# Side-chain preferences at a minibinder interface with a DUF3846 protein

A phenylalanine ends the chain of the target, a DUF3846 domain-containing protein from Pseudomonadota, and forms an aromatic patch with the tryptophan before it. This patch is part of the site addressed by a 74-residue helical minibinder. All structures and outcomes described here are computational predictions, and none is a laboratory measurement.

Target sequence: MNTNYTVIRPDGTELNLHMDLPAAPTLQTLRSLIVPHLDGGDLEQVGVLHNGKGTDMFVDEEGLLKRLPRNDKATDIYRAHYLKQNPGVEPEQLGFIAGTAVIFDRRVWF

Starting binder sequence: SDDEDEIAFIGAALAERGRRLAFQLEFIVEDYREMRRRGDVGEADRLFALALRNFAGAYERFEQLLEALLRRVQ

Here is the predicted structure of the unmutated complex.
Amino acid sequence: MNTNYTVIRPDGTELNLHMDLPAAPTLQTLRSLIVPHLDGGDLEQVGVLHNGKGTDMFVDEEGLLKRLPRNDKATDIYRAHYLKQNPGVEPEQLGFIAGTAVIFDRRVWF
Amino acid sequence: SDDEDEIAFIGAALAERGRRLAFQLEFIVEDYREMRRRGDVGEADRLFALALRNFAGAYERFEQLLEALLRRVQ
Repeated sequence: MNTNYTVIRPDGTELNLHMDLPAAPTLQTLRSLIVPHLDGGDLEQVGVLHNGKGTDMFVDEEGLLKRLPRNDKATDIYRAHYLKQNPGVEPEQLGFIAGTAVIFDRRVWF
Repeated sequence: SDDEDEIAFIGAALAERGRRLAFQLEFIVEDYREMRRRGDVGEADRLFALALRNFAGAYERFEQLLEALLRRVQ
């Protein structure tokens, strides 16, 4: 099935890509698409609410520990899920996404 | 001290990773429920098992990072 994914860099630039993928891609396939865009680390899956549905975001698994720059766009997407679950929380109290983020238009992490 | 600040920083990063694991499990369960509701029972069970295996791997990685922090404070 044709699958869209967006590479969001910390400076706010986006790269829109697509690939014909099975419904449940292998981890090896996902790594081949995602890891080249990251900052030298393996991927960490982050469940997010994006465009009204649950999708998968991928980030450098050590991005926070490496002190990679904050990714404002990805952080807003990430926080939307938590804020929906916890409507009384101020956004600034939440964690953030560090480094490049790769977000898919559907669930791919199984 | 600088050591205390670094330990607090690492602890906060690990706590955030723990929150991400909790969200992952929430999405896994919700996706499973939705697929079962639509009548995709066999596919739902198959994908749930795959997702739980991936979750177990993510949890193991988190445990490894926690052990690294423990070694740092000893």

Binder helix 1 runs from target L64, L65 and R67, past E44 and Y78, to H81 and R107. Helix 2 covers the terminal patch, target W109 and F110. Every replacement is in the binder, and each mutant is compared with the current lead, initially the starting design.

## Helix 1 and the surface around target Y78

The E16→K mutant is predicted to bind far worse than the starting design. In the middle of helix 1, E16 lies against target L64, Y78 and G95 and hydrogen-bonds to the tyrosine. Lysine reverses the charge and cannot accept a hydrogen bond, which may explain why the mutant cannot be placed reliably on the target.

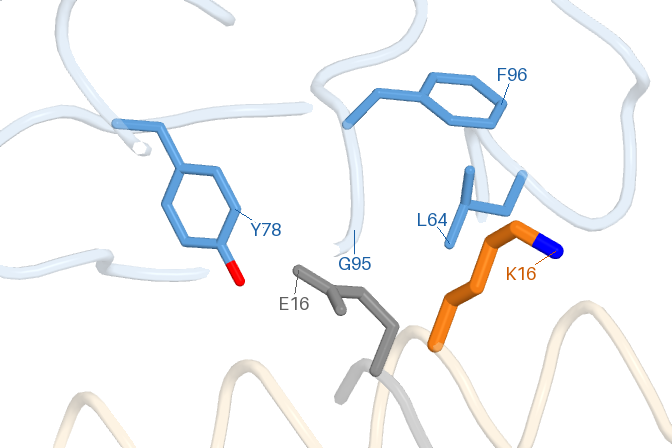
E16→K with the old side chain in gray, the new one in orange and target L64, Y78, G95 and F96 in blue. In every panel, a dashed line is a polar contact in that particular model; only those that persist from model to model count as bonds in the text.

The R19→A mutant brings no predicted gain or loss, and arginine stays. In the starting design this helix 1 residue only grazes target Y78, so there seems little to lose. Alanine makes no lasting contact, and the hydrogen bond from the backbone of binder F27 to target R107 disappears without evident cost.

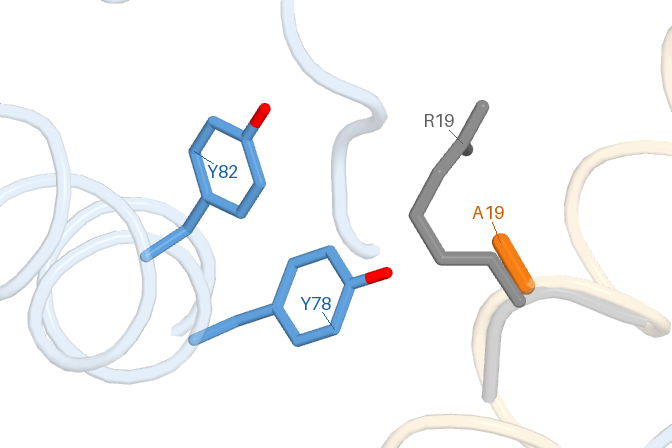
R19→A beside target Y78 and Y82.

With F27→E, the binder is expected to bind more tightly, and this mutant becomes the current lead. Late in helix 1, phenylalanine rests against target G47, V48, G54 and H81, with its backbone bonded to R107. Glutamate trades these contacts for a hydrogen bond to H81. Binder E16 gains a bond to the backbone of target G95, and binder R19 engages target L94 and the Q93 backbone. The added polar contacts appear to outweigh the lost packing, which includes that of binder R20, F23 and L50 against target V46, Y78 and F110, respectively.

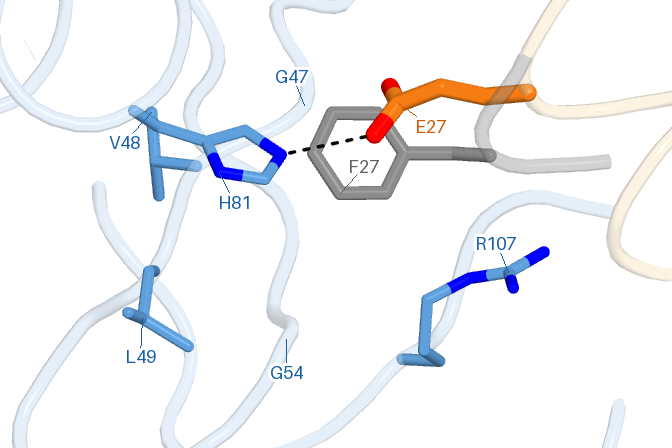
F27→E among target G47, V48, G54, H81 and R107.

The E16→M mutant is predicted to show far weaker binding than the current lead. Methionine still touches target L64 and G95 but loses the Y78 contact and the hydrogen bonds of glutamate. Binder R19 also parts from target Y82 and L94, and binder F23 from target H81. Nonpolar bulk seems a poor substitute for the carboxylate.

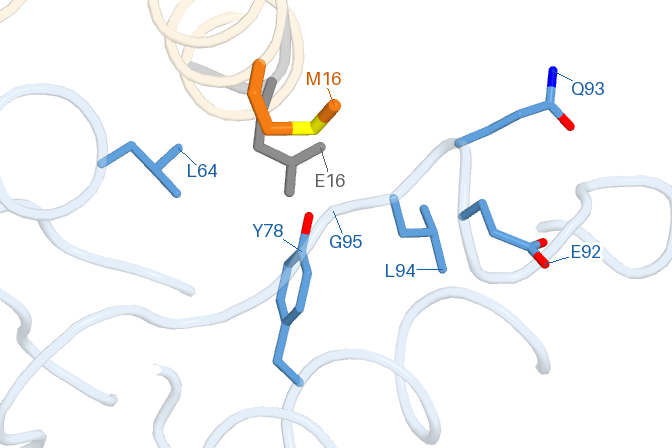
E16→M with target L64, Y78, L94 and G95.

The Q24→M replacement is classed as neutral for predicted affinity and is not retained. On helix 1, glutamine touches and hydrogen-bonds to target Q45. Methionine gives up the bond but lies against both Q45 and target W109, plausibly an even exchange.

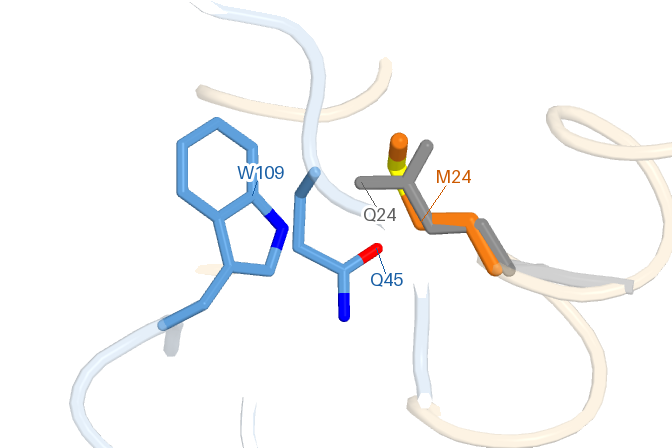
Q24→M beside target Q45 and W109.

For E16→Q, the prediction is much poorer binding. Glutamine keeps the shape of glutamate and its contacts with target L64 and G95, but it leaves Y78 and bonds to the backbone of target F96 instead of G95. Together with the lysine and methionine results, this suggests that position 16 needs the negatively charged carboxylate itself.

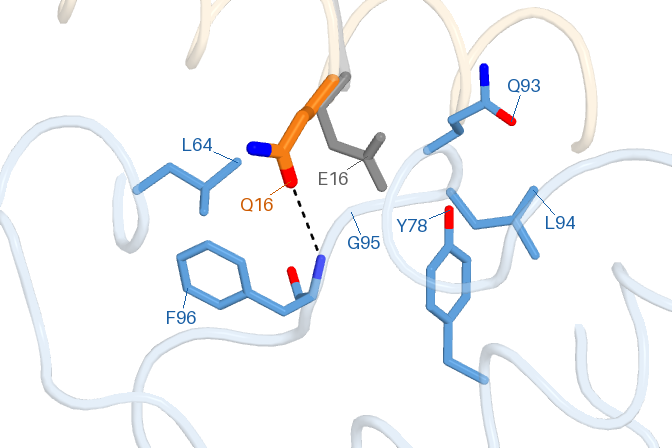
E16→Q with target L64, Y78, G95 and F96.

## The terminal patch and the central arginines

The A51→K mutant neither gains nor loses in modelled binding, so the current lead stands. On helix 2, alanine sits against target F110, and their backbones share a hydrogen bond. Lysine lacks that bond but preserves the packing, perhaps through the hydrocarbon part of its side chain.

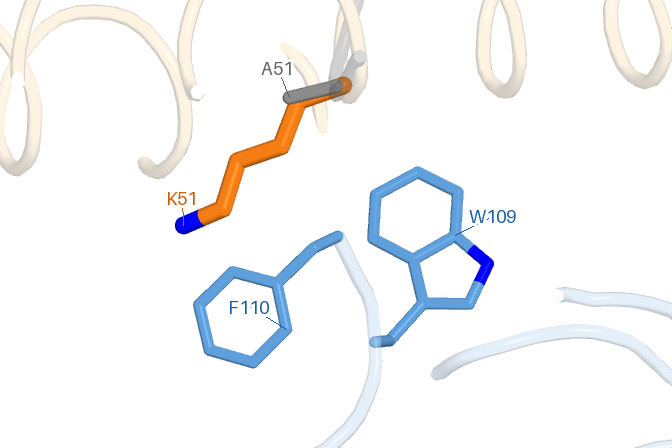
A51→K next to target W109 and F110.

With R20→Y, the binder is expected to bind far less tightly. From the middle of helix 1, R20 forms a salt bridge with target E44, leans on Y78 and hydrogen-bonds to the F96 backbone. The mutant has no dependable bound arrangement, probably because a rigid, neutral ring cannot reproduce these interactions.

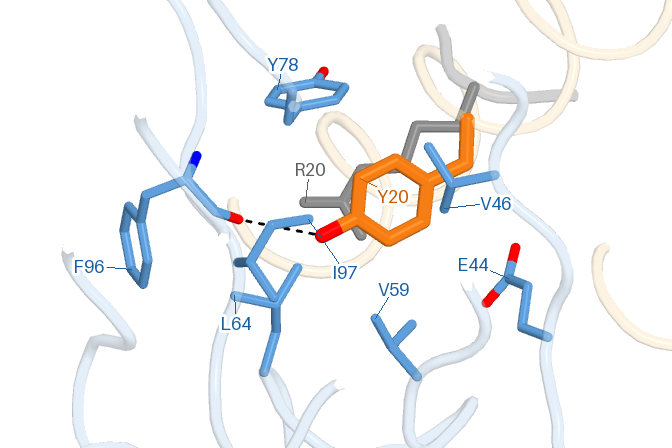
R20→Y among target E44, V46, Y78 and F96.

The R20→A mutant is likewise predicted to bind far more weakly than the current lead. Alanine removes both the charge and the reach of arginine, and the binder's placement is again uncertain. Since a small residue also fares badly, crowding by tyrosine is unlikely to be the whole explanation at this position.

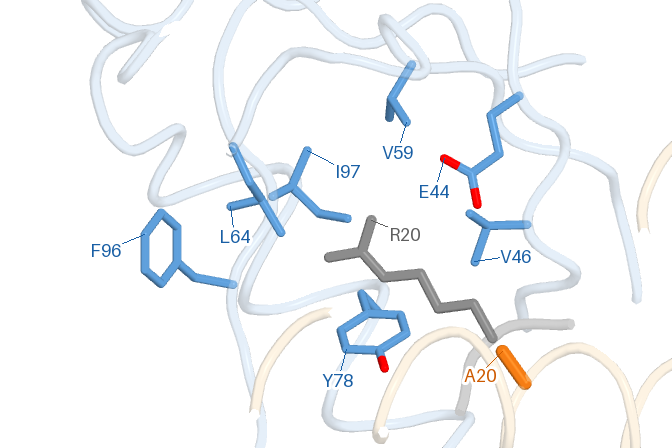
R20→A with target E44, V46, Y78 and F96.

The R19→L replacement is computed to reduce affinity sharply. Leucine keeps the contacts with target Y82 and L94 but cannot hydrogen-bond to the Q93 backbone, and a new bond from binder Q24 to the target Q45 backbone does not compensate. The tolerance of alanine belongs to the starting design, where R19 is hardly engaged. The arginine apparently matters once it reaches Q93 in the F27→E background.

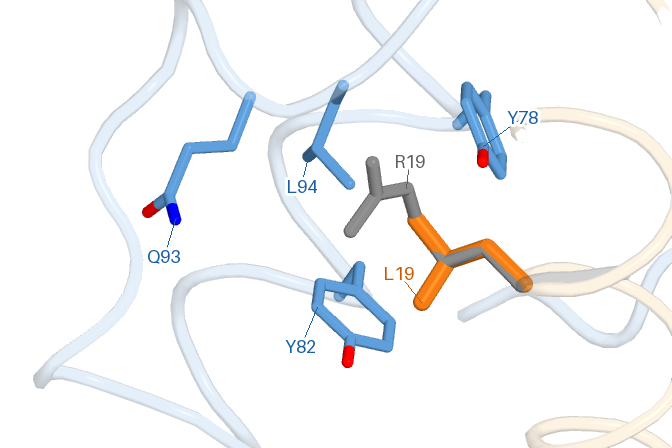
R19→L beside target Y78, Y82, Q93 and L94.

The R20→M mutant is predicted to bind far worse. Methionine is long enough to retain contact with target Y78, but it offers neither the salt bridge to E44 nor the bond to the F96 backbone. Tyrosine, alanine and methionine all lack the charged guanidinium group, the likeliest common cause of their results.

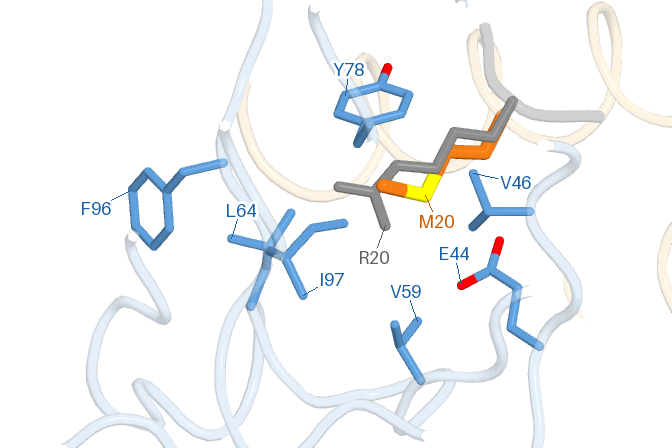
R20→M among target E44, V46, Y78 and F96.

## The flanks of the interface

The L50→V mutant yields no predicted gain and no loss, and is set aside. Leucine at this helix 2 position only brushes target F110 in the current lead, as does valine. Shortening a side chain that contributes so little seems to leave the interface intact.

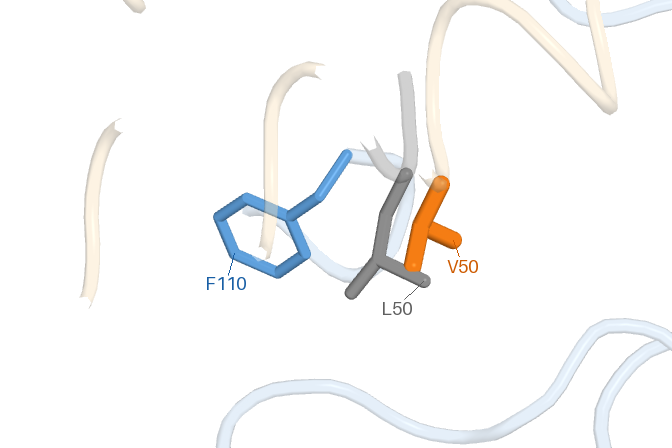
L50→V near target F110.

With F23→I, the binder is expected to bind less tightly. The phenylalanine on helix 1 spans target H81, Y82 and Q85, whereas isoleucine reaches only Y82. Binder R19 also loses its hold on target Q93 and L94. The broad ring probably both covers the target helix and supports the nearby arginine.

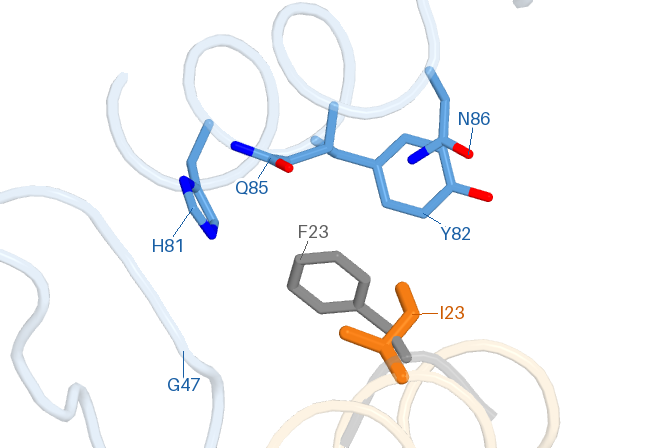
F23→I facing target H81, Y82 and Q85.

The L14→P mutant is predicted to show much weaker binding than the current lead. Leucine has only marginal contact with target L65, and proline has no steady contact, so direct interactions explain little. Proline lacks a backbone amide hydrogen and probably distorts helix 1, consistent with binder I10 separating from target L65.

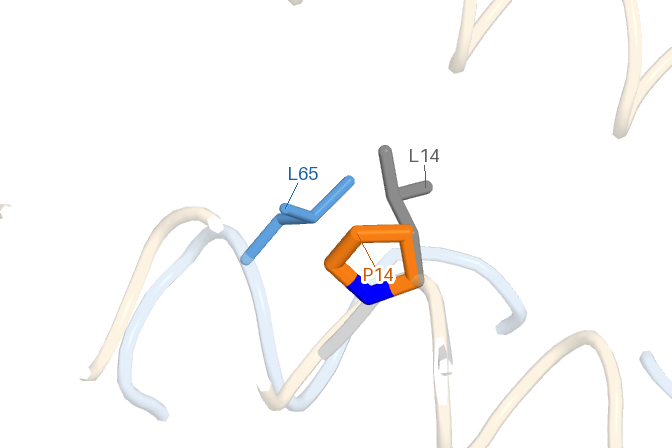
L14→P near target L65.

The D31→A replacement rates as affinity-neutral in the prediction, and aspartate is kept. Toward the end of helix 1, D31 forms a salt bridge with target R107, which alanine scarcely reaches. The ion pair may add little because it is peripheral, where water can compete for both charges.

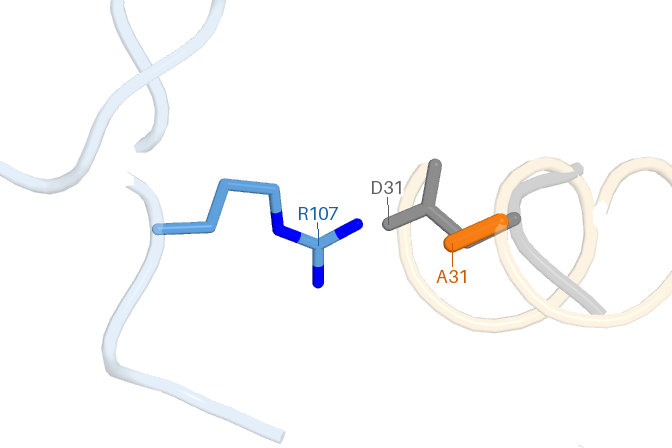
D31→A opposite target R107.

For A13→V, predicted binding is about the same, and the current lead is unchanged. Alanine on helix 1 meets target L65, and the larger valine reaches target L64 as well. Binder I10 meanwhile loses its contact with target L65, so the packing appears to be merely redistributed.

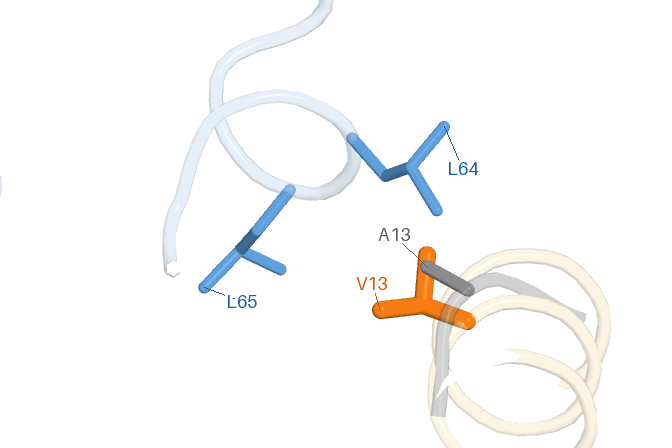
A13→V against target L64 and L65.

## The loops around the target's C terminus

The L50→R mutant is predicted to bind better and is kept as the current lead, with E27 carried along. Where leucine only skims target F110, arginine extends from helix 2 to another loop, lying against target A24 and hydrogen-bonding to the backbones of A24 and P25. Binder Q24 also gains packing and a hydrogen bond with target W109. The benefit likely comes from length and hydrogen-bond donors that neither leucine nor valine supplies.

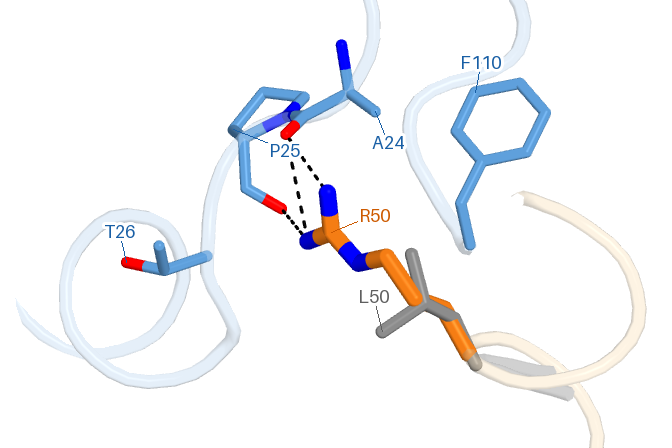
L50→R with target A24, P25, T26 and F110.

With A51→S, the binder is expected to bind more tightly, and serine joins E27 and R50 in the current lead. Alanine rests on target F110, while serine has only glancing contact with W109 and F110. The neighbouring binder R50, however, gains a hydrogen bond to the F110 backbone. The effect may therefore be indirect, with a small polar residue letting the arginine settle. The neutral lysine result comes from a design without R50.

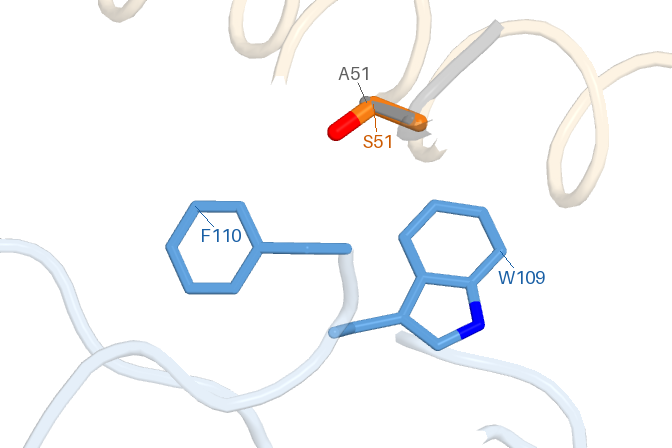
A51→S next to target W109 and F110.

The E27→D mutant is predicted to bind more weakly than the current lead. In that design, E27 on helix 1 both hydrogen-bonds to target H81 and forms a salt bridge with R107. Aspartate, one methylene shorter, hardly reaches these residues or target G47, and binder R19 loses its bond to the target Q93 backbone. Since the charge is unchanged, reach is the probable difference.

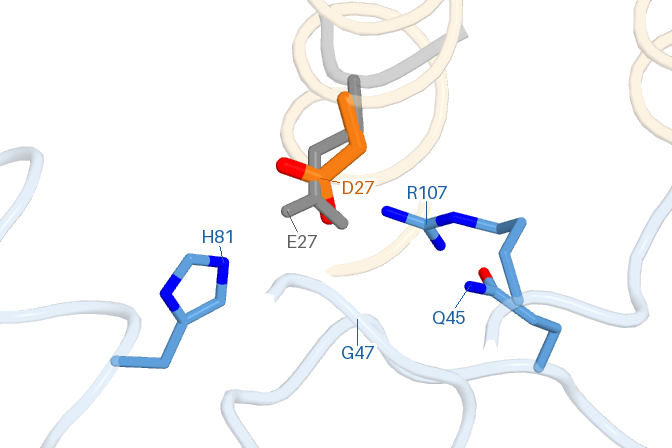
E27→D among target Q45, G47, H81 and R107.

## The interface as a whole

The best design of the series is F27→E/L50→R/A51→S. It is predicted to bind far better than the starting design, and its interface is modelled with confidence.

Final binder sequence: SDDEDEIAFIGAALAERGRRLAFQLEEIVEDYREMRRRGDVGEADRLFARSLRNFAGAYERFEQLLEALLRRVQ

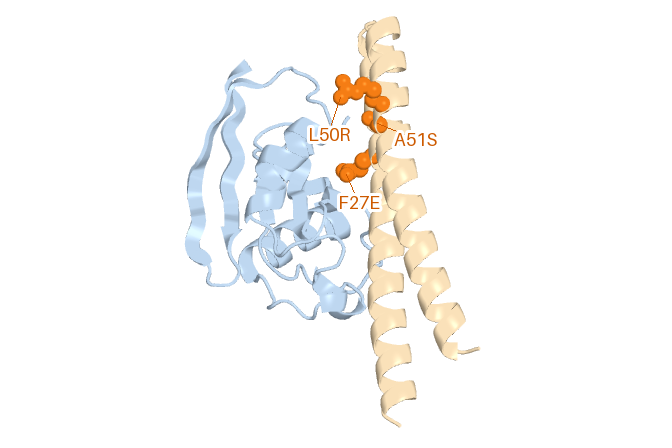
The whole final complex, with the target in pale blue, the binder in pale orange and the side chains of F27→E/L50→R/A51→S as orange spheres.

The predictions favor a charged centre on helix 1, with glutamate at position 16 for target Y78 and the G95 backbone, and arginine at 20 for target E44 and the F96 backbone. Around these, they favor an aromatic ring at 23 against target H81, Y82 and Q85, a glutamate at 27 that spans target H81 and R107, and, alongside that glutamate, arginine at 19 for the target Q93 backbone. On helix 2, they prefer arginine at 50, linking the backbones of target A24, P25 and F110, with serine beside it at 51. Much of this pattern consists of long polar side chains bonding to exposed target backbone.

Binder positions 13, 24 and 31 tolerate the replacements tried. Binder E6, F9, I10, R17, L47, N54, R61 and L65 also contact the target, but their importance is untested. The predictions disfavor removing the charge at 16 or 20, even with a side chain of similar size, as well as leucine at 19 once the arginine is engaged, loss of the ring at 23, a shorter acid at 27 and proline within helix 1.